The target was a bacterial GIY-YIG nuclease family protein.

Target sequence: MSGERTRGVYVLWLEVSGEVRIGRLGRWRLDGGYAYVGSARGPGGFRRLQRHREVAEGRNPTRRWHIDFLLAVGAWRGAFILETDDPRMECRLARALAERLPPAIPRFGSSDCRCPTHLFAVPDVARFHRLIVELGLRPF

Starting nanobody, numbered sequentially along the chain: QVQLVESGGALVQPGGSLRLSCAASGFTVSRLAMRWYRQAPGKEREWVAGMNRLLDSISYEDSVKGRFTISRDDARNTVYLQMNSLKPEDTAVYYCNVQLYREYWGQGTQVTVSS

Computed backbone of the complex, before any changes:
């Protein structure tokens, strides 16, 4: 696995319970599983997912993005990737999730596109896994 | 029974062209994300190209963009990789891949680009 050379988009799967302060988005009550759509289009590629894992495990104190605030208090359940050079794929993936999953927090992680949000609730684990397979994502 | 069978690998000179085929059985290629990967000697397997119907996307790794083209033939249930302007660094075993409840890989086809 050469995450540093491969770029694409991903879905993070977290469990989060309680009230969470998310930068300028304010305070939100979360309870259950959540899926976050992001991109790894920079030079490091999917190395960004290792960075996210470090935040989740308490080894990185940085709070730069909306997802960092959830990573800091949530439990990591997994990550799924799709290799792509398509610059529109993050938004396409978010729209595809929006067809099947409830939105969680408006404007979460979506400042670079016109999607209402990139964070979704996961009320049914089996249905979520089927969606991941249908979309062609691979475990990271 | 899901199977993927690659073919078309050969020895070619730099600048040459090849078309690889991935014949699929046990599923319909037009309904799923189909991918090509390659593995050069002593290196990790790396993604080359992908085709994703549900996300309406065809994507390429930077070093092959403009030279390689992924396509499919629904009647033959086959995915192709057209490789043009081949370079020595394209030398690798090329694999077809699909993700279902698990990942499926073909056995690979050898491409060697050498003068």
């Amino acid at each position: 696995m050469s995450g540093e050379r491969t770029r694409g988009v991903y879905v993070l799967w977290l469990e989060v319970s309680g009230e969470v302060r998310i930068g300028r988005l304010g305070r939100w009550r979360l309870d259950g599983g959540y899926a976050y759509v992001g991109s790894a289009r920079g030079p490091g590629g999917f190395r960004r997912l290792q960075r996210h894992r470090e935040v989740a495990e308490g080894r990185n104190p940085t709070r730069r993005w909306h997802i960092d605030f959830l990573l800091a208090v949530g439990a990591w359940r997994g990550a799924f990737i799709l290799e792509t050079d398509d610059p529109r794929m993050e938004c396409r993936l978010a729209r595809a999730l929006a067809e099947r999953l409830p939105p969680a927090i408006p404007r979460f992680g979506s400042s670079d596109c016109r999607c209402p949000t990139h964070l979704f609730a996961v009320p049914d684990v089996a249905r979520f896994h089927r969606l991941i397979v249908e979309l062609g994502l691979r475990p990271f | 029974q899901v199977q993927l069978v690659e073919s078309g690998g050969a020895l070619v000179q730099p600048g040459g062209s090849l078309r690889l085929s991935c014949a699929a059985s046990g599923f319909t290629v037009s309904r799923l994300a189909m991918r090509w990967y390659r593995q050069a000697p002593g290196k990790e397997r790396e993604w080359v190209a992908g085709m994703n119907r549900l996300l309406d996307s065809i994507s390429y790794e930077d070093s092959v963009k403009g030279r390689f083209t992924i396509s499919r033939d629904d009647a033959r249930n086959t995915v192709y990789l057209q490789m043009n302007s081949l370079k020595p660094e394209d030398t690798a075993v090329y694999y077809c891949n699909v993700q279902l409840y698990r990942e499926y890989w073909g056995q690979g086809t050898q491409v060697t680009v050498s003068s």

All structures and effects on binding described here came from computation rather than measurement.

The first step, I58P in the nanobody's CDR2, was predicted to impair binding. I58 had only grazed the target's D85, yet with proline the complex could not be modelled reliably. Proline restricts the backbone and removes its amide hydrogen, so it may have disturbed the neighboring binder residues S57 and S59, which both touched the target.

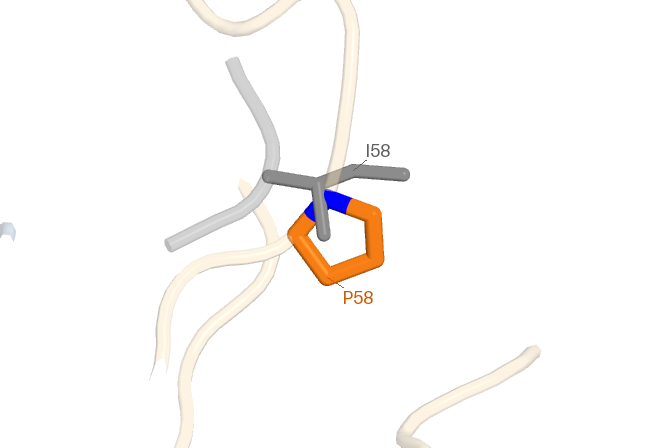
Close-up of I58P, with the old side chain in gray and the new one in orange; target residues appear in blue, but none is near enough to be drawn here. Here and below, any dashes link polar atoms that lie close in one sampled model; the text counts only contacts that most of the models share.

With Q99T in CDR3, predicted binding was essentially unchanged. Threonine lay against the target's R138 as glutamine had, suggesting that this contact did not need the longer side chain. The binder's Y37 stopped packing against target E83, at no evident cost. The starting sequence remained the working design.

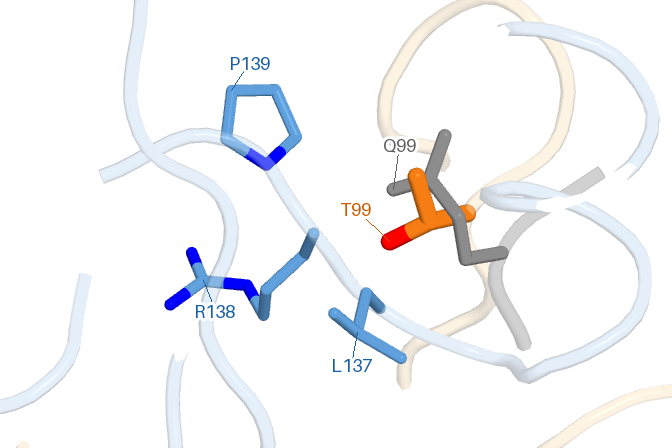
Q99T beside target residues L137, R138 and P139.

I58T also left predicted affinity about where it was and was set aside. Like isoleucine, threonine only brushed the target's D85, and binder Y37 again lost its packing against E83. Position 58 thus accepted a more polar side chain, which supported the idea that proline's difficulty lay in the backbone.

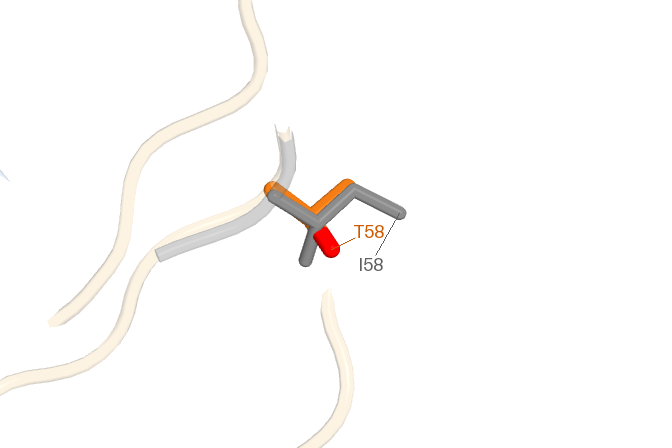
I58T, with no target residue near enough to be shown.

Predicted affinity decreased with L55Y in CDR2. The leucine had nestled against M89, L93 and L135, a hydrophobic patch on the target's helices, while its backbone formed a hydrogen bond with target R92. The tyrosine variant had no dependable binding geometry. Its long, rigid ring and polar hydroxyl probably fitted this patch poorly, and leucine was retained.

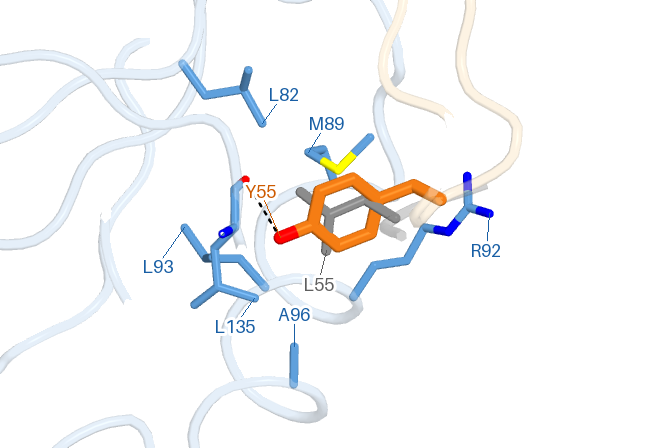
L55Y among target residues L82, M89, R92, L93, A96 and L135.

S59V, also in CDR2, sharply reduced predicted binding and was dropped. Serine had rested against T84 in a target loop and formed a hydrogen bond with it, whereas valine yielded no trustworthy model of the complex. Valine lacks a hydroxyl and adds a branch close to the backbone, and either difference could have been costly at this close polar contact.

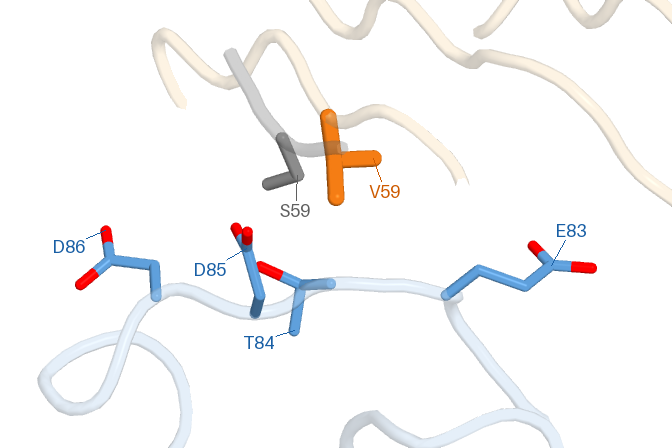
S59V next to target residues E83, T84, D85 and D86.

The next step, L54A in CDR2, was predicted to improve binding. Leucine had leaned on the target's charged E134, while alanine touched the hydrophobic L135 instead. Elsewhere, binder L55 gained packing against target R92, S59 a hydrogen bond to D85, and Q99 packing against P139, although Y37 no longer packed against E83. The smaller side chain may have let the nanobody settle more closely onto the target. This variant became the working design.

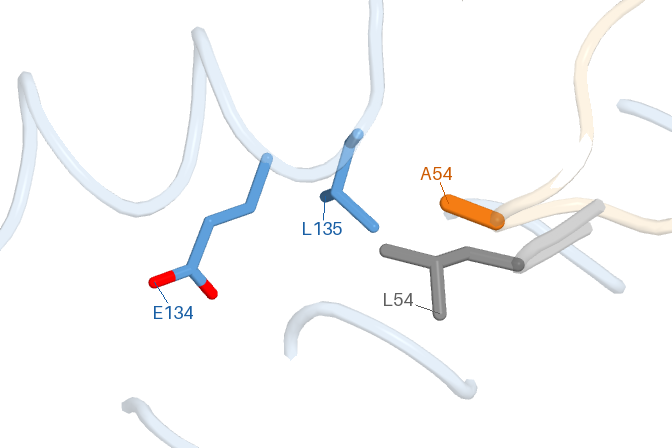
L54A alongside target residues E134 and L135.

Y101E in CDR3 made no appreciable difference to predicted binding. Neither tyrosine nor glutamate kept a consistent contact with the target, so even this large change in chemistry had little to act on. The working design kept Y101.

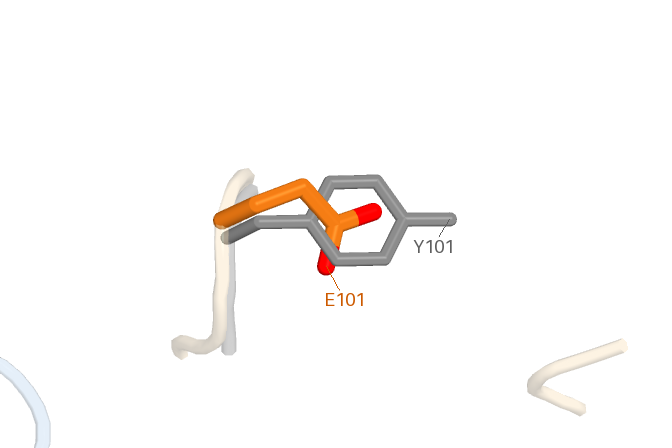
Y101E, with no target residue within drawing range.

A large decrease in predicted affinity followed A33L in CDR1. Alanine had sat against G136, in a loop near the target's C terminus, and the leucine variant could not be placed on the target with confidence. Because glycine has no side chain, a residue facing it can lie very near the backbone, and there was probably room for little more than a methyl group. Alanine stayed.

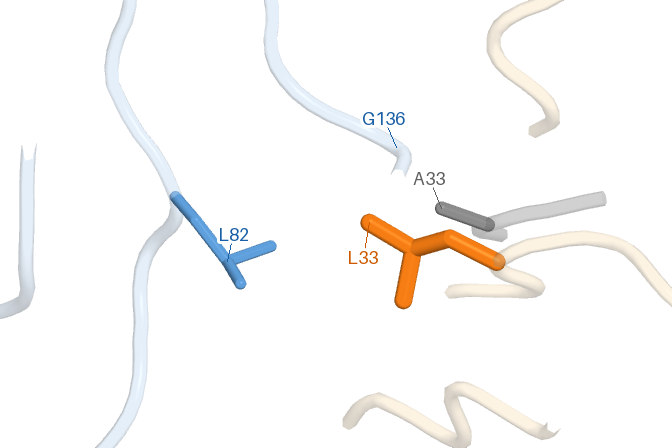
A33L facing target residues L82 and G136.

Predicted binding was about the same after R35T in CDR1. Arginine had formed a salt bridge with target E83 and a hydrogen bond to the backbone of G136, but it also pressed against the positively charged R138. Threonine made no lasting target contact. Meanwhile, binder L55 gained packing against L135, and Q99 lost its packing against P139. Relief from charge repulsion may have offset the lost attractions. The substitution was not carried forward.

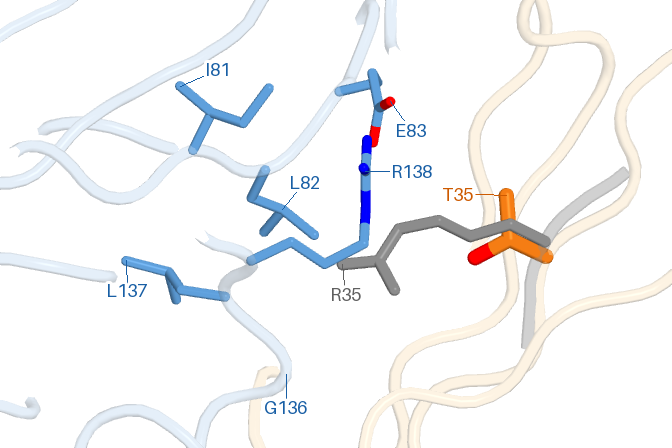
R35T with target residues I81, L82, E83, G136, L137 and R138.

S59R was predicted to impair binding severely. In the working design, serine formed hydrogen bonds with both T84 and D85 of the target. Arginine might seem a good match for that acidic loop, but it gave no credible bound arrangement. As with valine, a larger residue apparently could not stand in for the small hydroxyl side chain, so serine remained.

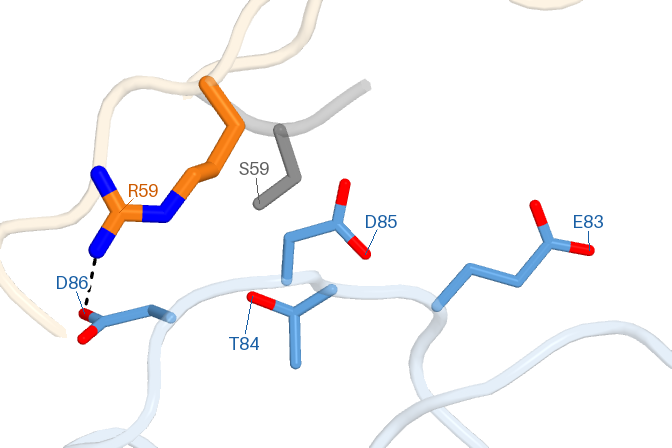
S59R near target residues E83, T84, D85 and D86.

With R53P in CDR2, predicted affinity increased. Neither residue held a persistent contact with the target, so the contacts did not explain the gain. Proline may have steadied the loop in a favorable shape, or removing a positive charge may have helped. R53P joined L54A in the working design.

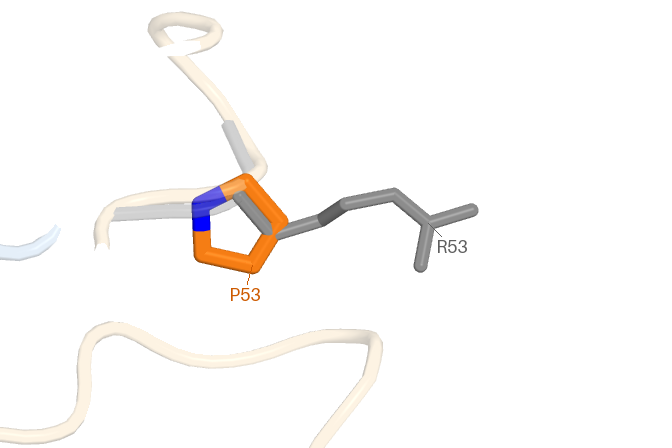
R53P, with no target residue close enough to appear.

Y101E, tried again on this background, improved predicted binding and was kept. Tyrosine now lay against the target's R130 and V133, while glutamate again had no regular partner. The tyrosine contact may have been unfavorable, or the negative charge may have suited the nearby target arginines, although no salt bridge appeared at this position. A substitution that had been neutral earlier was therefore worth revisiting once the design had changed.

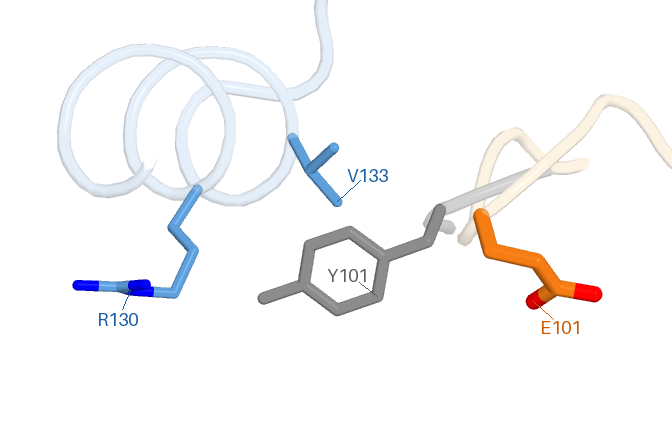
Y101E beside target residues R130 and V133.

N52Y in CDR2 increased predicted affinity. Asparagine had formed a hydrogen bond to the backbone of target L135. Tyrosine instead packed against L82 and E83 on a target strand and made a hydrogen bond to the E83 backbone. Binder S57 also gained a hydrogen bond to D86 and packing against M89, while S59 gave up its bond to D85. The ring probably filled space that asparagine had left empty while still providing a polar anchor. N52Y entered the working design.

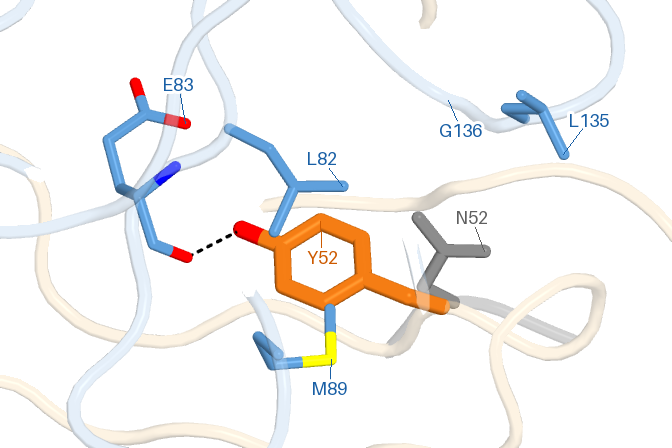
N52Y among target residues L82, E83, M89, L135 and G136.

Y52S greatly reduced predicted binding. Serine recovered the hydrogen bond to the target's L135 backbone but lost tyrosine's contacts with L82 and E83. Binder W47 no longer packed against T84, and the hydrogen bonds from S57 to D86 and from the Y60 backbone to D85 disappeared. A new bond from binder R35 to the backbone of I81 did not make up for this. Both small polar residues had fared worse than tyrosine, suggesting that its reach and bulk mattered, and it was retained.

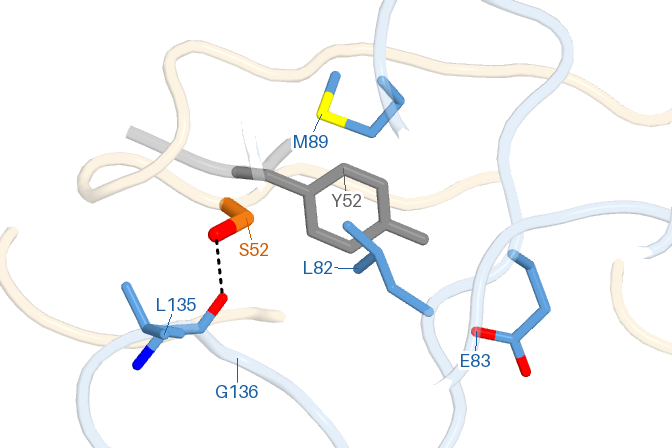
Y52S with target residues L82, E83, M89, L135 and G136.

Repeating S59R on the updated working design again caused a steep decrease in predicted affinity. This time arginine could be placed, packing along target T84, D85 and D86 and forming a salt bridge with D85, but serine's hydrogen bond to T84 was gone. Although binder Y37 gained packing against E83 and R138, Y52 lost its packing against E83, and L55 lost contact with M89 and L93. The long side chain seemed to have formed its salt bridge at the expense of the fit across CDR2. Serine was kept.

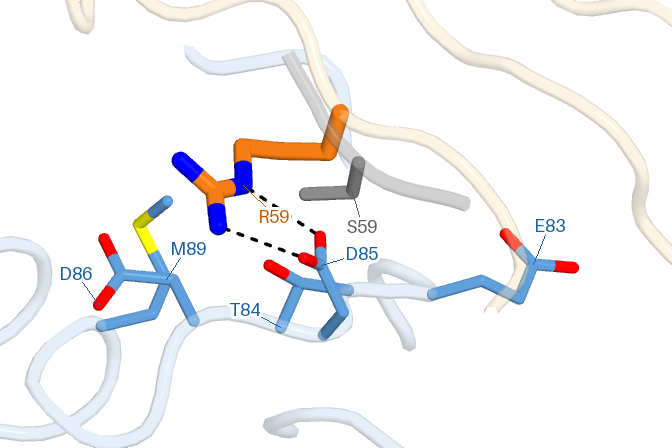
S59R next to target residues E83, T84, D85, D86 and M89.

The best design overall carried N52Y+R53P+L54A+Y101E. Its predicted binding was greatly improved over the starting nanobody, and its interface was modelled with confidence.

Final sequence: QVQLVESGGALVQPGGSLRLSCAASGFTVSRLAMRWYRQAPGKEREWVAGMYPALDSISYEDSVKGRFTISRDDARNTVYLQMNSLKPEDTAVYYCNVQLEREYWGQGTQVTVSS

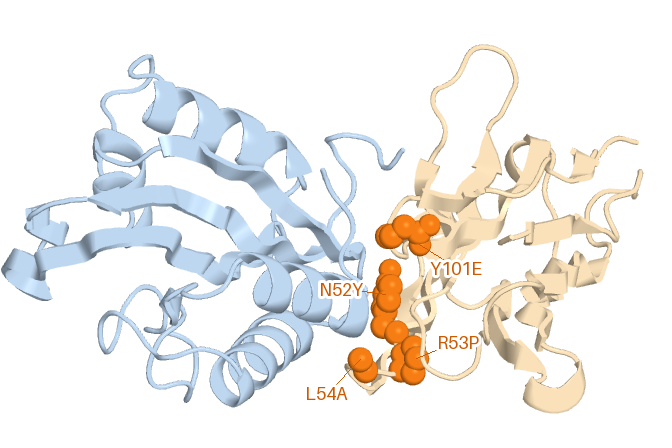
The whole final complex, with the target in pale blue, the binder in pale orange and the side chains that differ from the start as orange spheres.

For this target, the predictions favored a closely fitted CDR2. The preferred binder residues were tyrosine at 52, reaching target L82 and E83; a small alanine at 54, against L135; leucine at 55, on the patch formed by M89, L93 and L135; and serine at 59, hydrogen bonded to T84. In CDR1, position 33 favored a small side chain opposite G136. Proline at 53 and, on the later background, glutamate at 101 were favored without steady target contacts of their own.

Around this core, binder Y37 formed hydrogen bonds with target E83 and R138, and W47 packed against T6, E83 and T84. Salt bridges joined binder D62, K65 and E103 to target R7, D85 and R138, respectively, though none of these binder positions was varied. Positions 35, 58 and 99 each tolerated threonine without predicted gain. The predictions argued against added bulk at 33, 55 or 59, a small polar residue at 52 and proline at 58, and they favored preserving the surrounding packing over adding a salt bridge that disturbed it.